The target is a putative pre-16S rRNA nuclease from Verrucomicrobiota.

Target sequence: MPNYLGVDYGTKRIGLAWADDLGIALPIGAFPGVDDSSYLEKFREVVEQKKINEIIVGYPIHMDGTVGIRAKEVDIFIKTIEETFKIPVHRVDERLTSVAAEQAIGKQSAKKKKQNLGKIDASAAGLILHDFIENRKIIAPPGI

Starting binder: SDEDEDEEDEEDLIELLGPLRAELLDAMRGSPDFDAIEALFEDLFADYPGDSDVQLFLRLAYRRFARIWRRRLQ

In silico complex, binder last:
Amino acid sequence: MPNYLGVDYGTKRIGLAWADDLGIALPIGAFPGVDDSSYLEKFREVVEQKKINEIIVGYPIHMDGTVGIRAKEVDIFIKTIEETFKIPVHRVDERLTSVAAEQAIGKQSAKKKKQNLGKIDASAAGLILHDFIENRKIIAPPGI
Amino acid sequence: SDEDEDEEDEEDLIELLGPLRAELLDAMRGSPDFDAIEALFEDLFADYPGDSDVQLFLRLAYRRFARIWRRRLQ
Repeated sequence: MPNYLGVDYGTKRIGLAWADDLGIALPIGAFPGVDDSSYLEKFREVVEQKKINEIIVGYPIHMDGTVGIRAKEVDIFIKTIEETFKIPVHRVDERLTSVAAEQAIGKQSAKKKKQNLGKIDASAAGLILHDFIENRKIIAPPGI
Repeated sequence: SDEDEDEEDEEDLIELLGPLRAELLDAMRGSPDFDAIEALFEDLFADYPGDSDVQLFLRLAYRRFARIWRRRLQ
């Protein structure tokens, strides 16, 4: 039975969501980011509690298709997660999830935009999961 | 700080979405009464008309339901 964890990477905060075989993602919350020494222990607690067997990480690609420093940070994070938990980790293109989120949210006032910034981290992880479950499209690690 | 308020807002959303998701999953796993599940979605959409986060969640969940149902008809 698949148990997916969606991950929106961050140095200060990591957004998490999970889905089972029915594929309806639930945001779990914002957790300590990689700058916090407790992040891996908090991440382990979720993996164990939800019995996660696949991890899906949003991959930040510039709109022109190039990768930058943030993508390299995500690659390091993914390596750490793979080595720690021995669970498959897949990369999903965040450009598509950002477009889907904008279309679903629609037009926003400045006030509503400010209100949504706090909710975006957990919602972004959920959108990453929905995109993966829907399309099964992943990004290979950057080639050499 | 804005970070603390954002975390509180995310926790409020999660506390709201958890029961909604559980209700949908329970309906979808329990009895395959597709009309009852569609009516449940209609009620939930109507219960949160101004909440863009709940509306987004419900639209994505409904998309999953529609795909599951379509596969059963094949």

Every structure and effect described here comes from a computational prediction, and none is measured.

The first variant is L60F, in the binder's third helix, where the leucine rests against the target's H130. It is a poorer predicted binder than the starting design, which stays in place. The model cannot settle on a pose, so there are no new contacts to read, but a rigid aromatic ring may be too bulky here.

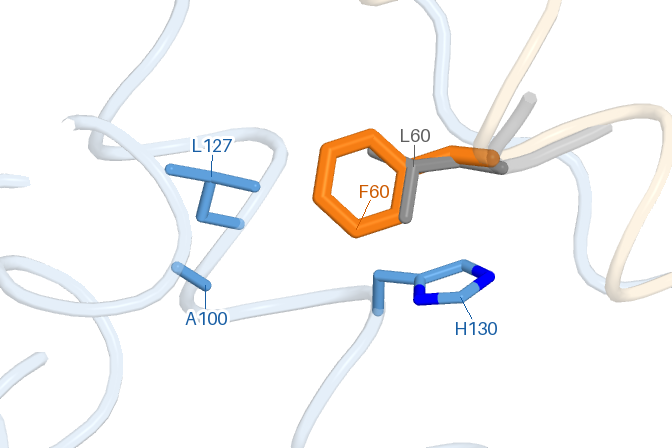
L60F near target A100, L127 and H130, with the old side chain gray, the new one orange and the target's residues blue. These views use one predicted model apiece and draw its polar contacts as dashes; only those that persist from model to model count as bonds in the text.

Next come D4T, D6R, R59S and R64G together. The two aspartates sit in the binder's opening loop without lasting target contacts, while R59 hydrogen-bonds to the backbone of target A104. Binder R64 hydrogen-bonds to the backbone of target L22 and lies against G23, I24 and I133. Predicted binding is greatly reduced, with no reliable pose. R64G is the likeliest culprit, since glycine removes a well-connected side chain and tends to destabilize helices, but it is not tested alone.

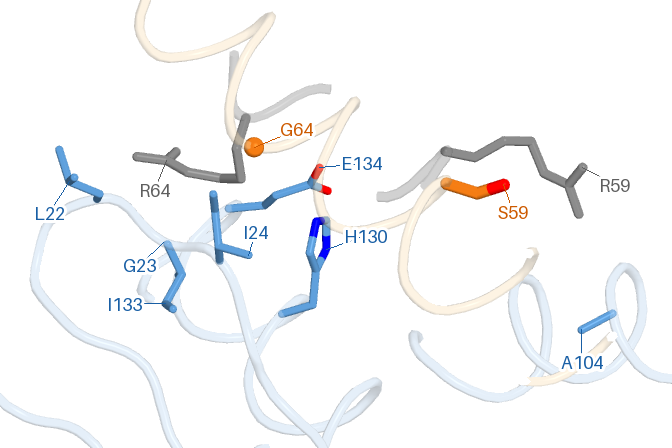
R64G and R59S with target L22, G23, I24, A104 and I133.

L25V is paired with W69E. L25, in the binder's first helix, touches target L22 and I24, whereas W69 in the third helix makes no consistent contact. The modelled interaction gets much stronger, and this becomes the best design so far. V25 keeps only the L22 contact, E69 stays clear of the target, and binder R59 loses its bond to A104. These contacts don't explain the gain, and neither replacement can be credited separately.

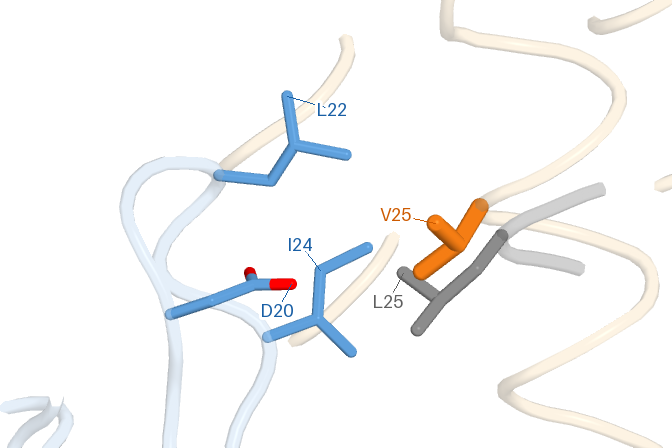
L25V beside target D20, L22 and I24.

L56F and R64Y put two aromatic rings on the third helix. L56 only grazes target A104 and L127, while R64 now has a salt bridge to target E134 on top of its earlier contacts. The variant ranks far worse and is dropped. The binder shifts: F56 meets target I105, N116 and K119, Y64 lies on G23, I24 and H130, and binder I14 and L17 leave target P27. Tyrosine reproduces neither the arginine's salt bridge nor its bond to L22, which may matter, although either ring could cause the shift.

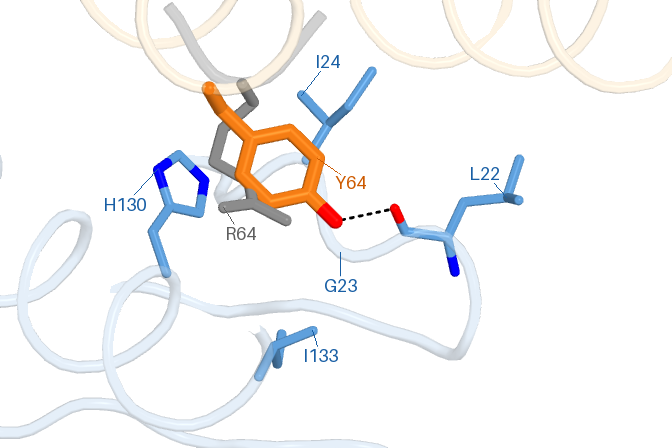
R64Y with target L22, G23, I24, H130 and I133, the old binder laid onto the new pose.

The next variant combines D6Q, E10D, R21D and F57Y. D6 has no stable partner, but E10 forms a salt bridge with target R13, touches G29 and bonds to the backbone of A122. R21 lies on target W18, I24 and L26, pairs with D20 and bonds to the I24 backbone, and F57 also touches I24. Predicted affinity is far lower, and no dependable pose emerges. R21D plausibly hurts by placing a short acid among hydrophobic residues and near target D20, though the other replacements may contribute.

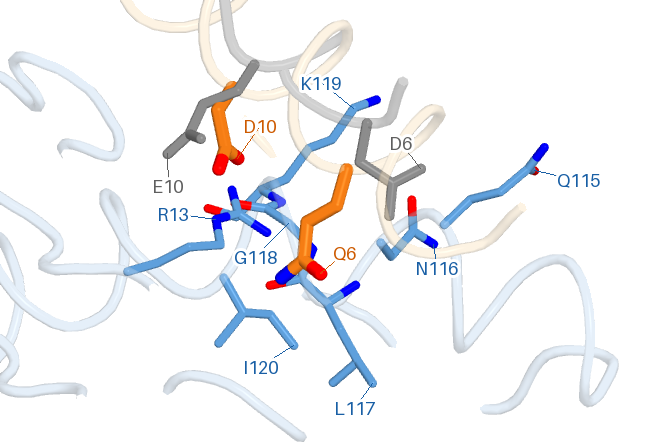
E10D and D6Q with target R13 and Q115 through I120, the variant laid onto the earlier design's pose.

M28E and F57V change two binder residues that both lean on target I24. The result is a much poorer predicted binder that the model cannot place with confidence. Swapping one hydrophobic side chain for a charge and shrinking the other probably leaves I24 poorly covered.

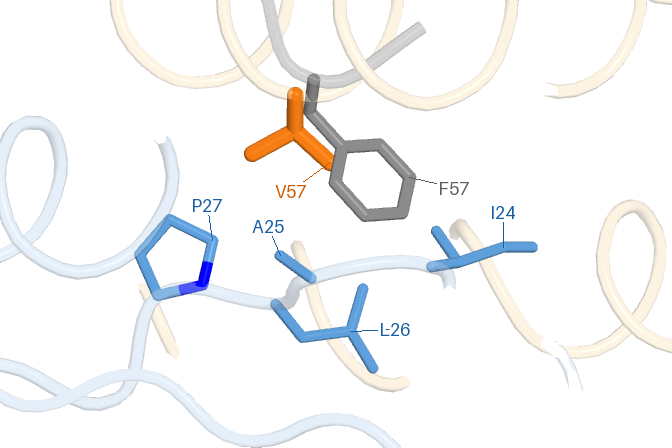
F57V next to target I24, A25, L26 and P27.

R29Y replaces a binder loop arginine that forms salt bridges with target D20 and D21 and touches L22. The modelled interaction gets much weaker. Y29 finds no lasting partner, and farther away binder E10 loses its bond to target A122 and binder I14 comes off P27. This single replacement suggests that a positive charge against the acidic loop helps anchor the whole binder.

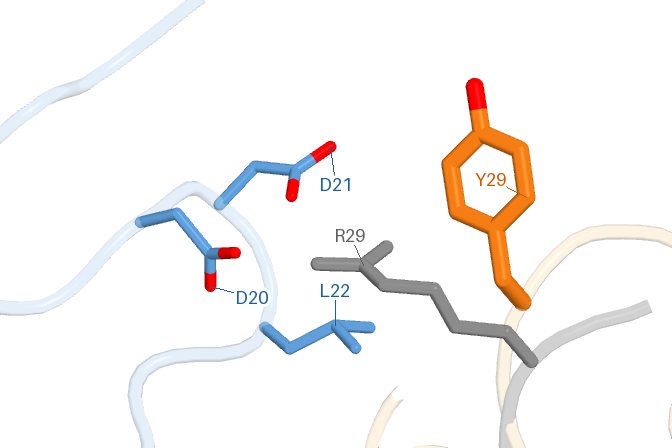
R29Y facing target D20, D21 and L22.

R63E reverses a charge on the third helix, where the arginine just brushes target E134. Predicted binding is improved, and the replacement is carried forward. E63 hydrogen-bonds to target H130 and sits against A100, H130 and E134, despite sharing a negative charge with E134. Binder I14 also gains contact with target G29, and binder D53 with I120. The likely benefit is a side chain that fits against H130, more than the charge itself.

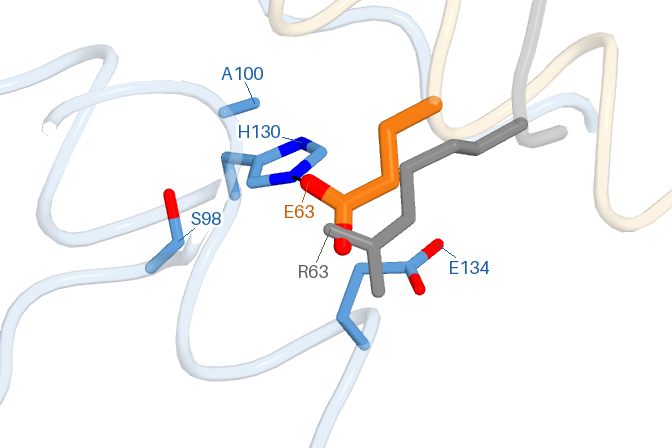
R63E among target S98, A100, H130 and E134.

M28Q and F57M again alter the binder pair resting on target I24. This variant ranks far worse and yields no trustworthy pose. Even with a neutral residue at 28 and a hydrophobic one at 57, the patch seems to need more nonpolar bulk or a different shape. Which position matters more is unresolved.

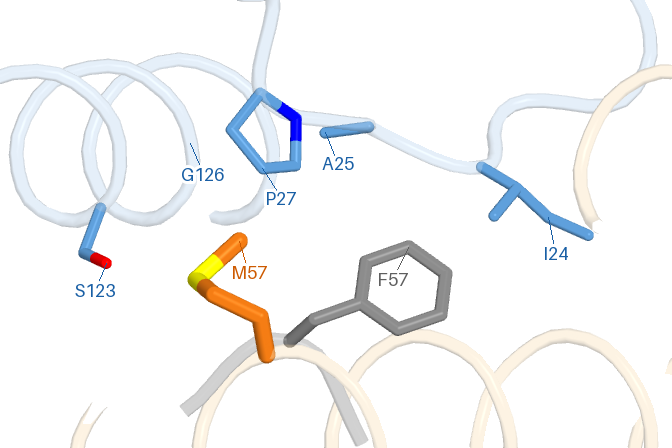
F57M with target I24, A25, P27, S123 and G126.

L56Y changes a binder leucine that now contacts target A101 and A104. Predicted affinity is lower, so leucine stays. Y56 makes only glancing contact with target L127, while binder E10 loses its hold on I120 and A122 and binder I14 leaves G29. The larger ring apparently fits poorly and disturbs the first helix's seating.

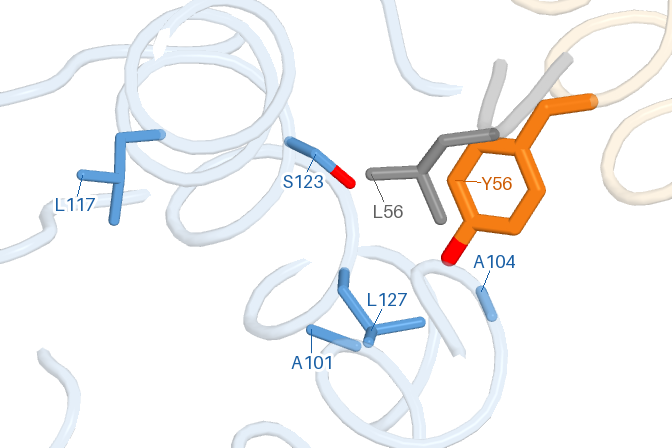
L56Y with target A101, A104, L117, S123 and L127.

R21H replaces the first-helix arginine that covers target W18, I24 and L26, bonds to the I24 backbone and pairs with D20. It is a better predicted binder and takes over as the best design so far. H21 keeps the packing and the backbone bond but gives up the salt bridge, and binder F57 loses contact with I24. A compact ring that can still hydrogen-bond may suit this largely hydrophobic site better than a long charged chain.

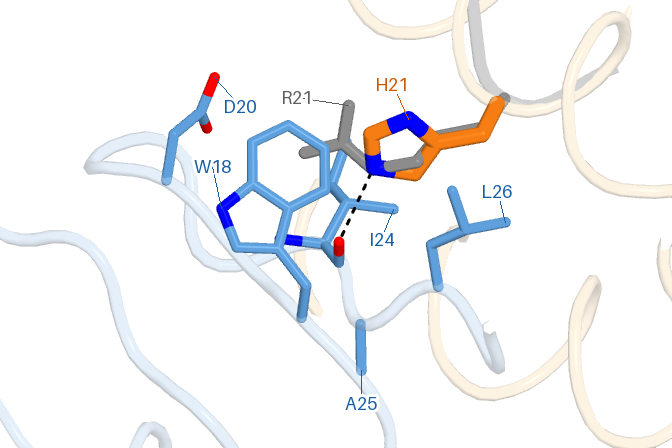
R21H against target W18, D20, I24, A25 and L26.

L13V, I14L, L17M and P19R all fall in the first helix. L13 touches target I120, I14 lies along P27, I28 and G29, L17 meets P27, and P19 has no regular contact. The modelled interaction gets stronger, and all four are kept. L14 adds I120 to the isoleucine's contacts as V13 lets go of it, M17 stays on P27, and R19 remains off the interface. Binder D53 gains hydrogen bonds to the backbone of target K119 and I120. Better seating against that loop could explain the gain, as could removing a proline from a helix.

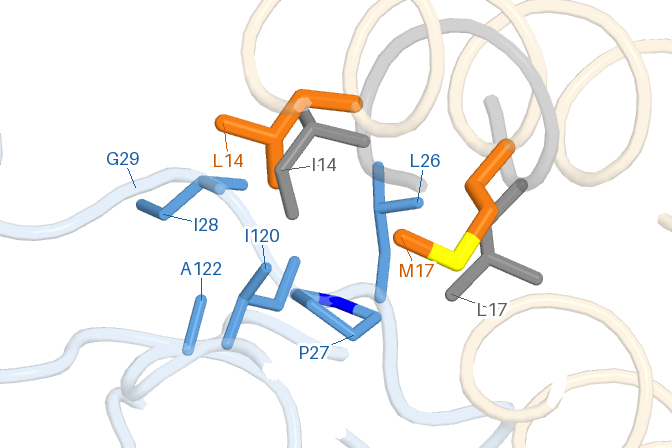
I14L and L17M with target L26 through G29, I120 and A122.

M17W comes with L56V. Binder M17 rests on target P27, and binder L56 by now rests on L117. Predicted binding is sharply reduced. The pose moves, with W17 spreading over target L26 and P27, V56 scarcely reaching A104, and binder L14 losing P27 and I120. Tryptophan may crowd out its neighbour, or valine may be too short to hold the third helix in place.

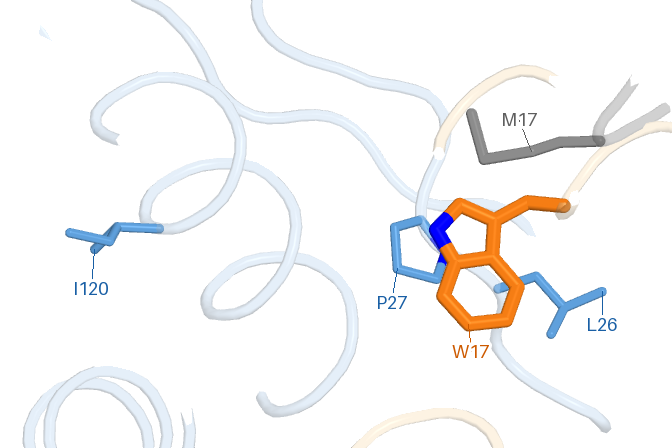
M17W near target L26, P27 and I120.

V25I, R29Q, R64K and I68L surround target L22. V25 touches it, I68 skims it, and R29 contacts it while pairing with D20 and D21. R64 bonds to its backbone, pairs with target E134 and lies along G23, I24, H130 and I133. Predicted affinity is much lower, and the pose becomes uncertain. The replacements look mild, but glutamine lacks the charge and lysine lacks arginine's broad hydrogen-bonding group, so both arginine sites are plausible causes.

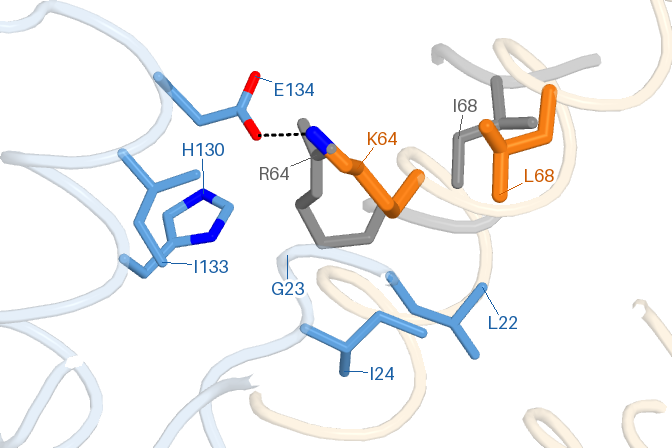
R64K and I68L with target L22, G23, I24, H130, I133 and E134.

S52P and E63K are both on the third helix. S52 lightly touches target G118 and K119, and E63 sits on H130 and hydrogen-bonds to it. Predicted binding is essentially unchanged, and the variant is not adopted. P52 contacts target Q115, N116 and G118, while K63 lies on A104 and H130 without the hydrogen bond. Unless the two effects cancel, position 63 seems to depend more on touching H130 than on a particular charge.

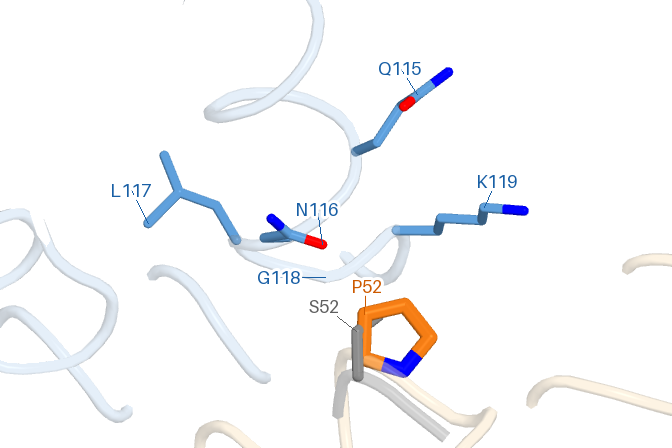
S52P beside target Q115 through K119.

R59Y replaces a third-helix arginine that no longer has a persistent target contact. It ranks about the same, so arginine is retained. Y59 reaches target A104, while binder F57 loses contact with A25. This position probably lies at the rim, where an extra contact adds little.

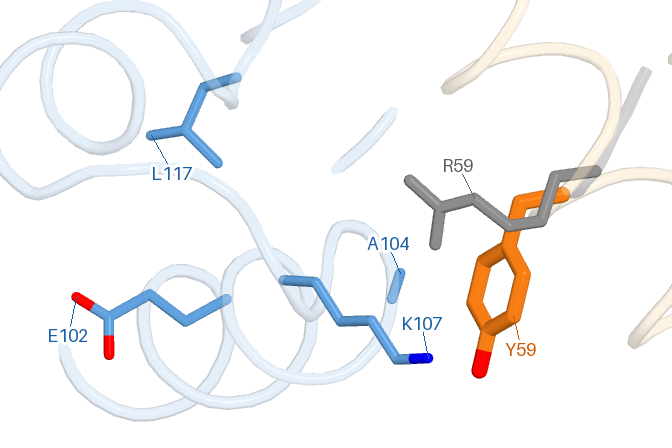
R59Y with target E102, A104, K107 and L117.

E10Y changes the first-helix glutamate that pairs with target R13 and touches I120. The modelled interaction gets far weaker, and the replacement is discarded. Y10 lies against target G118 and K119 instead, binder L14 loses I120, binder D53 loses its packing on G118, and binder R29 comes off L22. The ring likely costs the salt bridge and also intrudes on the loop that neighbouring residues rely on.

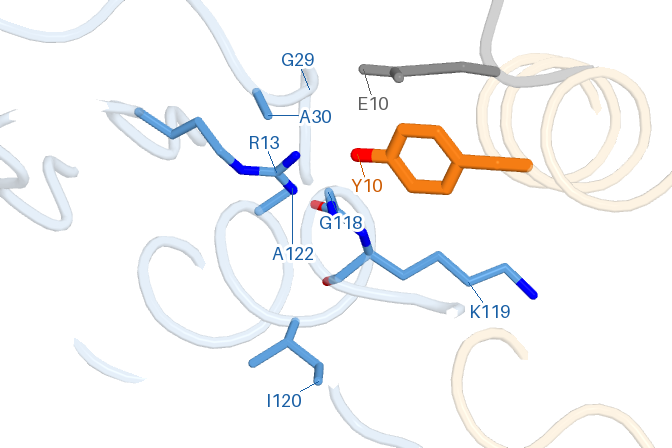
E10Y with target R13, G29, A30, G118 through I120 and A122.

The best design overall carries L13V, I14L, L17M, P19R, R21H, L25V, R63E and W69E. It is a far better predicted binder than the start, and its modelled interface is confident.

Final binder: SDEDEDEEDEEDVLELMGRLHAELVDAMRGSPDFDAIEALFEDLFADYPGDSDVQLFLRLAYERFARIERRRLQ

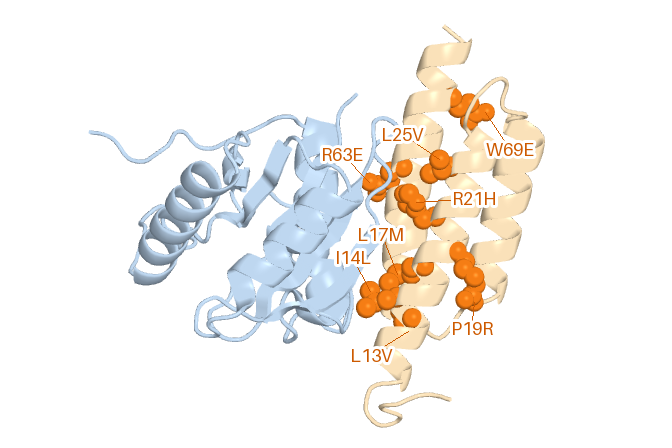
The final complex, with the target pale blue, the binder pale orange and the side chains that differ from the start as orange spheres.

The predictions favor a binder that covers the target's stretch from L22 to G29 with well-fitted, mostly hydrophobic side chains: L14 and M17 on P27, V25 on L22, M28 on I24, and F57 on A25 and L26. At binder position 21, histidine is preferred to arginine for contacting W18 and bonding to the I24 backbone. Leucines at binder positions 56 and 60 suit target L117, L127 and H130.

Around that core, the predictions favor complementary charges: binder E10 against target R13, R29 against D20 and D21, and R64 and R67 against E134. The evidence is most direct for E10 and R29, since R64 changes only in combinations and R67 is never varied. Binder D53 bonds to target S123 and the backbone of K119 and I120, position 63 appears to benefit from reaching H130, and position 59 is tolerant of tyrosine. The replacements to avoid are aromatic rings at 10, 29, 56 or 60 and, on the evidence of combined variants, loss of R64 or of the M28 and F57 pair.